Substitutions in a nanobody against an Adhaeribacter ArnR1-like protein

The target was an ArnR1-like winged helix-turn-helix domain-containing protein from Adhaeribacter, possibly a single domain of it.

Target sequence: MNLNFTNYQKYTNHLISAEQKQFDQHRKHILQFCRDAQSRCAILKHIEVAESYENYKKYIVRLITERFLNYTDPRHPQSPKQTFVITQKGLNYLKAIS

Starting nanobody, numbered sequentially along the chain: QVQLVESGGGLVQAGDSLRLSCAASGRTYIIDIFGWFRQALGKEREFVAVISSSGGRAYYTDSVKGRFTISRDNAKNTVYLQMNSLKPEDTAVYYCARKVLVDDERTGEERLVQYWGQGTQVTVSS

Predicted starting complex, target first:
């Protein structure tokens, strides 16, 4: 076994563990909250992050892209009344980590 | 689909600098670790550097510490390797590496997937 490859695995494992734990906590809290449909502002307030477009992309759009969340009104994705709700994939995820 | 395209390699003299780039395609991921490896002729591929998803933390193999700097521009989905004070022993094909967390759409199962670029040649003459 290459000692240099062992160090790579150690460093990546450390980086991934810390980043995954933080993301998992936010994802869990958002999905639990979105068992009922919730607005962008309510979600970001619930996880205590600033209401910015960057945080909307980081925390909400990403979960939509990964299909954990979905729009309640997919015909009008830009609607100011848009809300977001957990998908079946999201429910399966919450069950798997309980 | 993820593709990684390295650029910036070439022939330089000892003491010179080069900057390698690796442009990544595909979607963004919450866990998105980039790294650089190199493979000299007749040797195994070896780790050079790795950078966190945010860019805030990096690790290096000992032989390049103080000379090489890994960085990333997340807006461009691009990672860089700044190579200063190059030595003939740095001669190698340099490979971009990307490790991401993906999930199965049907089960929600998460797994880490490793991607590699095609490589770019760096040759340092004495």
């Amino acid at each position: 076994m290459n000692l240099n490859f062992t160090n790579y695995q150690k460093y990546t494992n450390h980086l991934i563990s810390a980043e995954q734990k933080q993301f998992d906590q936010h994802r869990k809290h958002i999905l639990q909250f979105c068992r009922d449909a919730q607005s962008r502002c309510a979600i970001l307030k619930h996880i205590e992050v600033a209401e910015s477009y960057e945080n909307y992309k980081k925390y909400i759009v990403r979960l939509i892209t990964e299909r954990f969340l979905n729009y309640t009104d997919p015909r009008h994705p830009q609607s100011p009344k848009q809300t977001f709700v957990i998908t079946q994939k999201g429910l399966n995820y919450l069950k798997a980590i309980s | 689909q993820v593709q990684l395209v390295e650029s910036g390699g070439g022939l330089v003299q000892a003491g010179d600098s080069l900057r390698l780039s690796c442009a990544a395609s595909g979607r963004t991921y919450i866990i998105d670790i980039f790294g650089w490896f190199r493979q000299a002729l007749g040797k195994e591929r070896e780790f050079v550097a790795v950078i966190s998803s945010s860019g805030g933390r990096a690790y290096y193999t000992d032989s390049v510490k103080g000379r090489f700097t890994i960085s990333r521009d997340n807006a461009k989905n691009t990672v860089y390797l700044q190579m200063n004070s190059l030595k003939p022993e740095d001669t190698a094909v340099y490979y971009c590496a990307r490790k991401v967390l993906v999930d199965d759409e049907r089960t929600g199962e998460e797994r880490l997937v490793q991607y590699w670029g095609q490589g770019t040649q760096v040759t340092v003459s004495s």

All structures and outcomes here come from computed predictions, not from measurements.

1. Carrying I30P and E110T, the binder was predicted to hold the target about as well as the starting design, the first incumbent. In CDR1, Ile30 had rested against target Phe23 and Arg62, whereas proline only grazed Lys58. In CDR3, threonine lost the faint contacts of Glu110 with target Gln20 and Arg27. Neither original side chain seemed essential, but the variant was not kept.

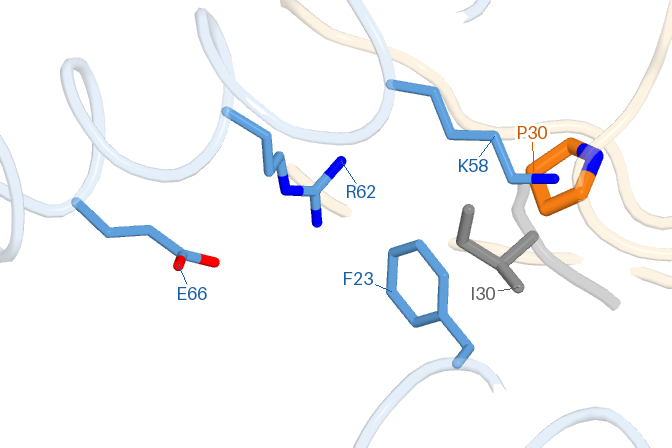
I30P near target Phe23, Lys58, Arg62 and Glu66, with the old side chain gray, the new one orange and target residues blue. Throughout, dashed lines are the polar contacts of just the one model drawn; the description keeps to bonds found in a majority of the models.

2. In this binder, T28Y and E105Y did not appreciably alter predicted binding. Neither Thr28 in CDR1 nor Glu105 in CDR3 had held a steady contact, and the tyrosines merely brushed target Lys58 and Thr65, respectively. The rings apparently found little surface to bury. The incumbent stayed.

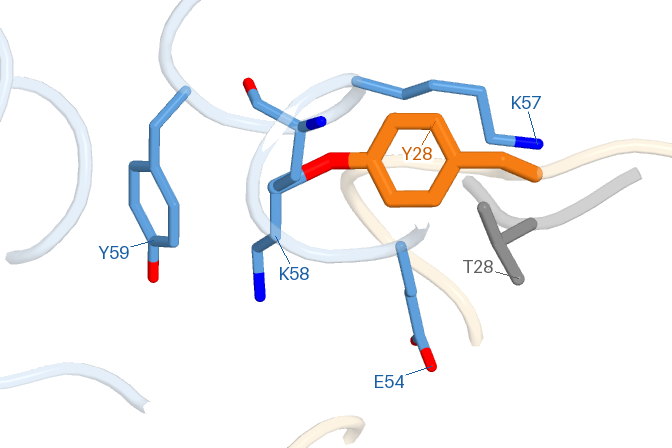
T28Y, with the old binder laid onto the new pose, near target Glu54, Lys57, Lys58 and Tyr59.

3. The variant with R57I and E110T was a predicted improvement on the incumbent. In CDR2, isoleucine lay against target Leu15 as Arg57 had, plausibly a better partner for that nonpolar side chain. Thr110 again made no steady contact, and binder Val50 picked up target Tyr11. Neither substitution was tested alone, and both were carried forward.

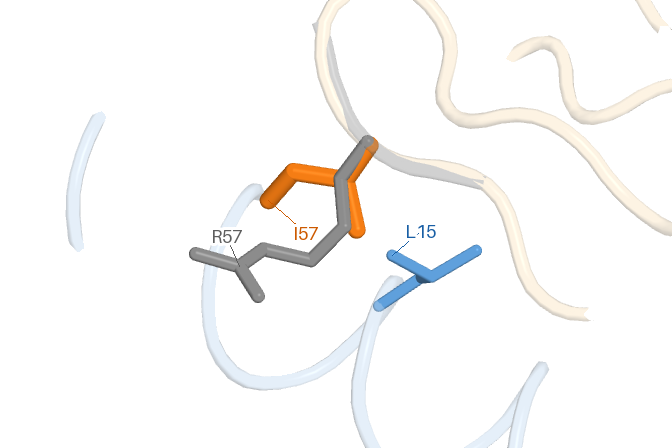
R57I beside target Leu15, with the old binder laid onto the new pose.

4. The I33L and E105R substitutions boosted predicted affinity. Leu33 in CDR1 kept the contacts of isoleucine with target Leu15 and Ile16 and added Thr12, perhaps fitting that helix face more fully. Binder Lys99 also reached Thr12, while Val50 shifted from target Tyr11 to Tyr8. Glu105 had skimmed target Thr65, but arginine sat near the like-charged Arg62, which offered no obvious benefit. The pair became the incumbent.

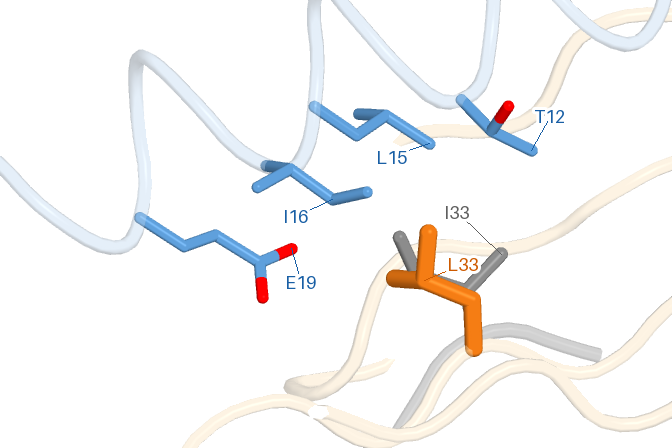
I33L among target Thr12, Leu15, Ile16 and Glu19.

5. It seemed that I30G and S54N left predicted affinity lower. Ile30 had contacted target Phe23 and Arg62 and made a backbone hydrogen bond to Lys58; glycine retained only a light touch on Arg62. CDR2 position 54 had no steady contact before or after. The salt bridge from binder Asp103 to target Arg62 also vanished. Since proline had been tolerated at position 30, glycine's flexibility may have mattered more than the lost bulk. The variant was dropped.

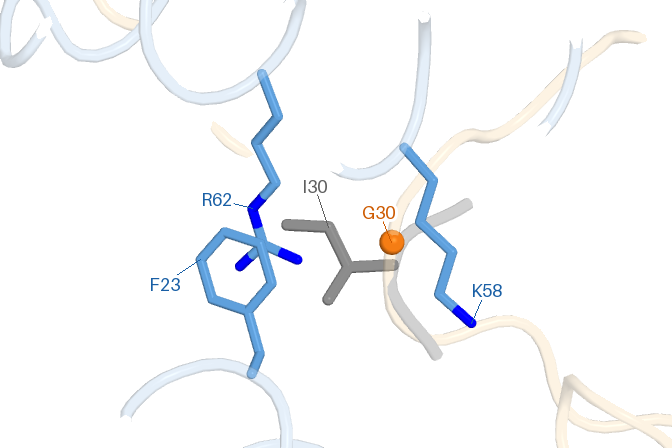
I30G near target Phe23, Lys58 and Arg62.

6. With D103T and Q114N, both in CDR3, the modelled interaction was weaker than the incumbent's. Threonine exchanged the salt bridge between Asp103 and target Arg62 for packing and a hydrogen bond with Glu66. Gln114 had both leaned on and hydrogen-bonded to target Tyr8, which asparagine, one carbon shorter, scarcely reached. Either loss could have explained the decline, and neither substitution was kept.

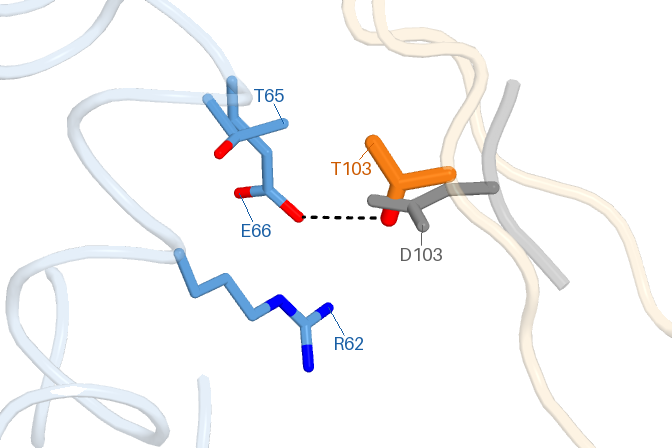
D103T near target Arg62, Thr65 and Glu66.

7. Together, I31A and Y59F made little difference to computed binding. In CDR1, Ile31 had covered target Ile16, Glu19 and Gln20, and alanine kept only Glu19. Binder Leu101 took up contacts with Ile16 and Gln20, possibly compensating. In CDR2, phenylalanine lay against target Tyr11 and Leu15 just as Tyr59 had, suggesting that the hydroxyl was dispensable. The incumbent stood.

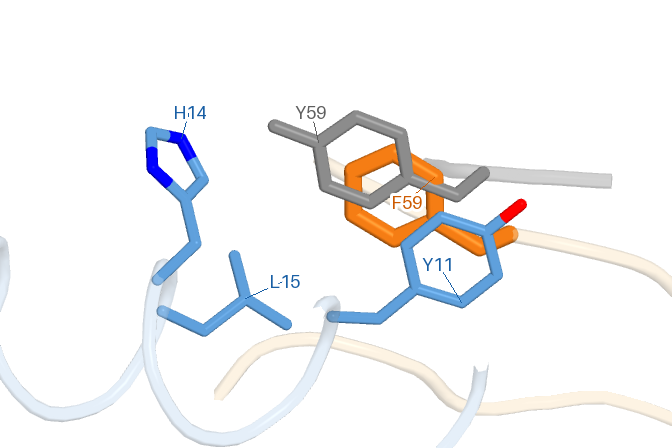
Y59F beside target Tyr11, His14 and Leu15.

8. The variant with S52R and Y59H was a large predicted regression. Ser52 and Tyr59, both in CDR2, had touched target Leu15, and Tyr59 also Tyr11. The variant could not be placed reliably on the target, so its contacts were unknown. Arginine may have been too large for the serine's place, or histidine too polar for that patch. It was discarded.

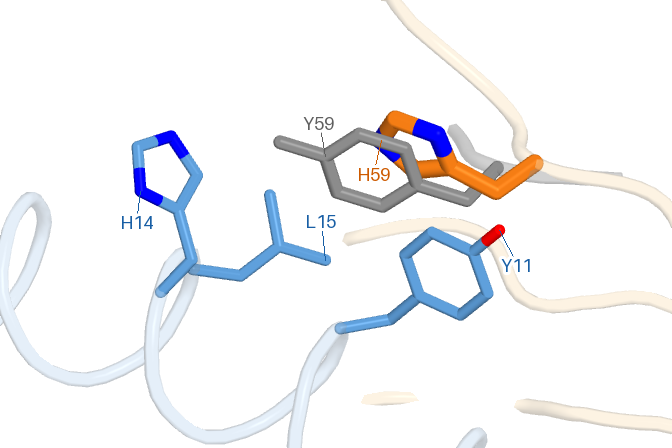
Y59H with target Tyr11, His14 and Leu15.

9. The S53N and Q114L substitutions severely compromised predicted affinity. Ser53 in CDR2 had hydrogen-bonded to target Glu19 through both backbone and side chain, whereas asparagine hardly met it. Leu114 still lay on target Tyr8 but could not supply glutamine's hydrogen bond. The bridge from binder Asp103 to target Arg62 went too. The loss of several polar anchors probably accounted for the result, and the incumbent remained.

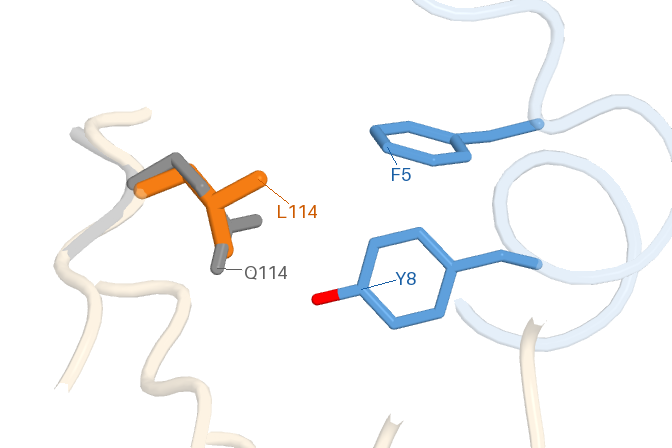
Q114L near target Phe5 and Tyr8, with the old binder laid onto the new pose.

10. It appeared that I31L and L101W left computed affinity far lower. Leu31 kept target Ile16 and Glu19 but lost Gln20. In CDR3, Leu101 had grazed Gln20, and the much larger tryptophan managed only glancing contacts with Ile16 and Gln20. Binder Lys99 lost its hydrogen bond to target Thr12. Crowding was possible, but the contacts did not fully explain so large a drop. Both were rejected.

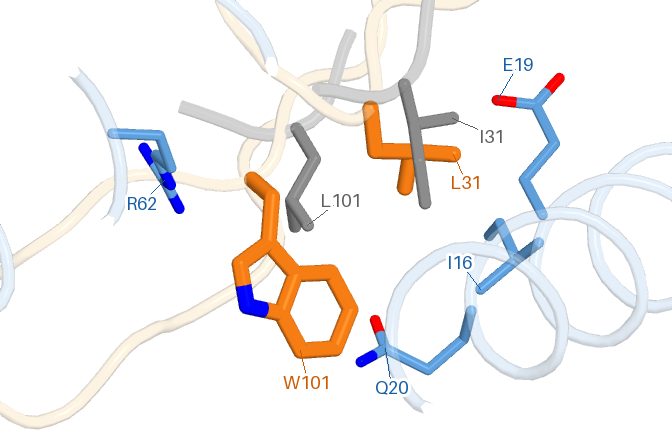
I31L and L101W near target Ile16, Glu19, Gln20 and Arg62.

11. Carrying K99Y and D103Q in CDR3, the binder formed a weaker predicted interaction than the incumbent. Tyrosine preserved the packing of Lys99 against target Tyr8 and Thr12, but not its hydrogen bond to Thr12. Neutral Gln103 gave up the salt bridge to target Arg62 and found no steady partner. Packing alone apparently did not make up for these polar bonds. The variant was set aside.

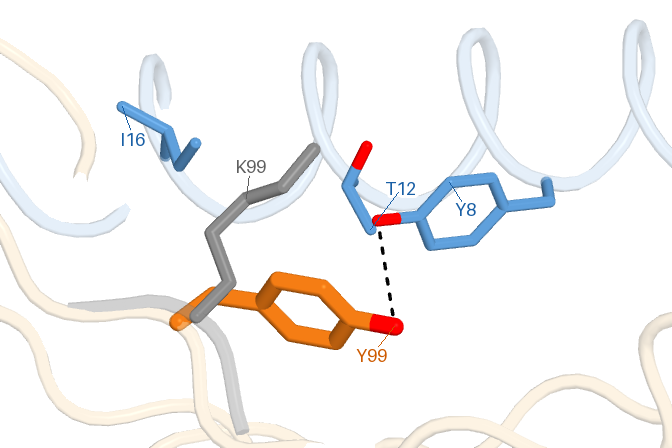
K99Y beside target Tyr8, Thr12 and Ile16.

12. In this binder, S52F and S53R sharply reduced predicted binding. The serines had sat against target Leu15 and Glu19, respectively, and their replacement left no trustworthy pose. Although arginine could in principle pair with glutamate, this CDR2 turn probably lay too close to the helix for large side chains. The incumbent was retained.

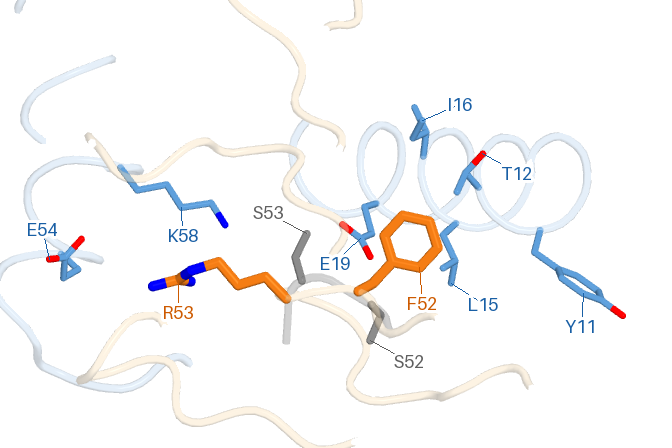
S52F and S53R, with the variant laid onto the earlier design's pose, near target Tyr11, Thr12, Leu15, Ile16 and Glu19.

13. The variant with T28N and D104N improved on the incumbent in the prediction. Thr28 had by now formed a hydrogen bond to target Glu54. Asparagine instead rested on Lys57, hydrogen-bonded to the backbone of Lys58 and used its own backbone to bond to Arg62. Binder Arg27 gained packing on target Glu54, and binder Arg105 on target Arg62. CDR3 position 104 had no steady contact either way, though removing its charge could have acted indirectly. Both substitutions were carried forward.

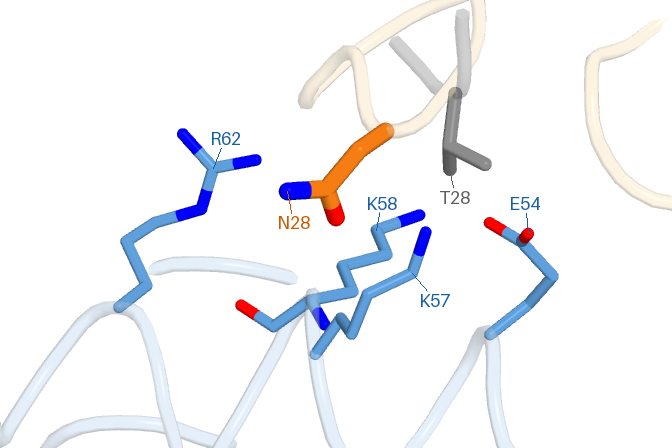
T28N among target Glu54, Lys57, Lys58 and Arg62.

14. The D103T and Q114N substitutions, applied to the new incumbent, greatly compromised predicted affinity. Asp103 had bridged to target Arg62 despite lying near the like-charged Glu66; threonine simply rested on Thr65. Asn114 again fell short of glutamine's hold on target Tyr8. Backbone hydrogen bonds from binder Asn28 and Ile30 also disappeared, suggesting that the disturbance spread to CDR1. The variant was not kept.

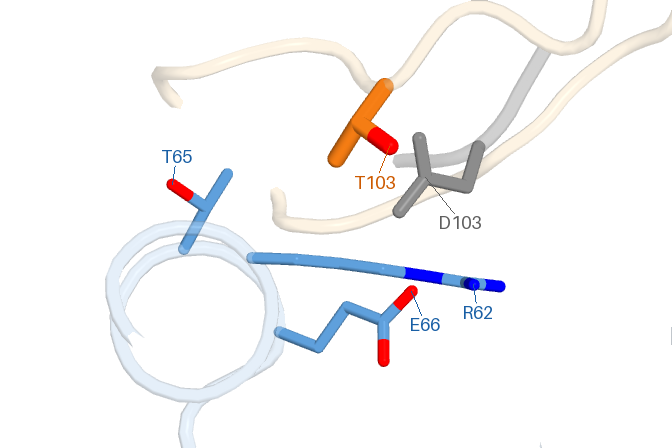
D103T with target Arg62, Thr65 and Glu66.

15. It seemed that S54N and D103T left modelled affinity much lower. Position 54 again had no steady contact with either side chain, while Thr103 traded the salt bridge to target Arg62 for packing on Thr65. Binder Arg27, Ile30 and Ile31 each lost a contact. With Gln114 intact this time, the result pointed toward a role for Asp103, although S54N could not be cleared. The incumbent stayed.

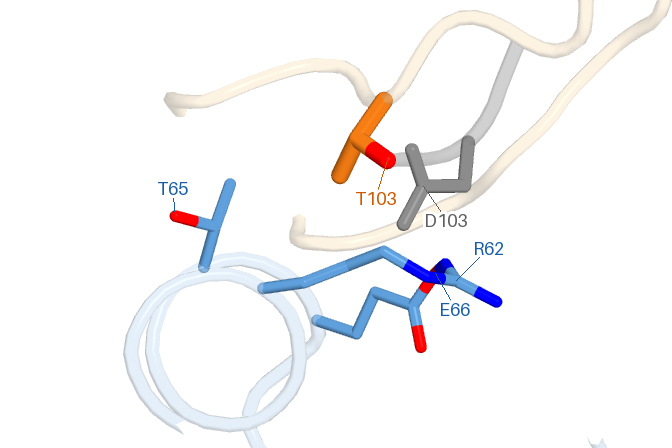
D103T beside target Arg62, Thr65 and Glu66.

16. With N28Y and Y59V, the predicted interaction was far weaker than the incumbent's. Tyr28 only brushed target Glu54 and Lys58, losing asparagine's packing and hydrogen bonds. Tyrosine had been tolerated there earlier, when it displaced a threonine with no steady contact to lose. Val59 kept target Tyr11 and gained Met1 but lost Leu15, presumably lacking the reach of a ring. The variant was dropped.

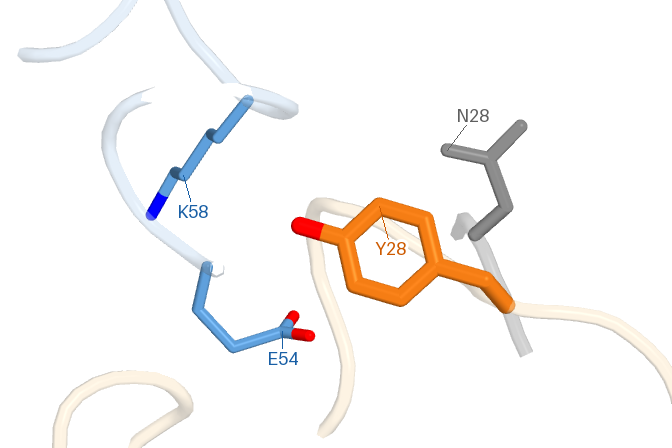
N28Y near target Glu54 and Lys58, with the old binder laid onto the new pose.

The best design was variant 13, carrying T28N, I33L, R57I, D104N, E105R and E110T. It was predicted to bind far better than the start, with a confidently modelled interface.

Final sequence: QVQLVESGGGLVQAGDSLRLSCAASGRNYIIDLFGWFRQALGKEREFVAVISSSGGIAYYTDSVKGRFTISRDNAKNTVYLQMNSLKPEDTAVYYCARKVLVDNRRTGETRLVQYWGQGTQVTVSS

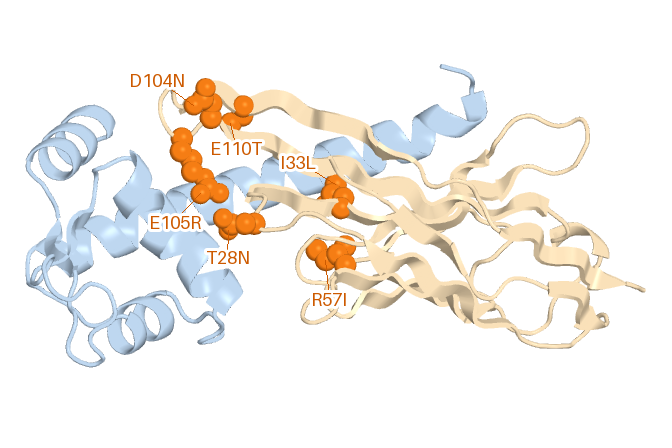
The final complex, with the target pale blue, the binder pale orange and side chains that differ from the start as orange spheres.

The predictions favored nonpolar cover along the target's helical face from Phe5 to Ile16. Binder framework residues Phe37, Phe47 and Trp116 covered target Phe5, Tyr8 and Tyr11. Around target Leu15, the preferred designs had aliphatic side chains at binder positions 33 and 57 and tyrosine or phenylalanine at 59.

They also favored polar anchors of the right length: binder Ser53 for target Glu19, Lys99 for Thr12, Gln114 for Tyr8, Asp103 for Arg62, and Asn28 for Lys58 and Arg62. In the best design, binder Arg27 added a salt bridge to target Glu54.

Changes to avoid, by these predictions, included large side chains at binder positions 52, 53 and 101, glycine at 30, histidine or valine at 59, and neutral replacements for Asp103. Because every variant combined two substitutions, each single-position preference remained an inference.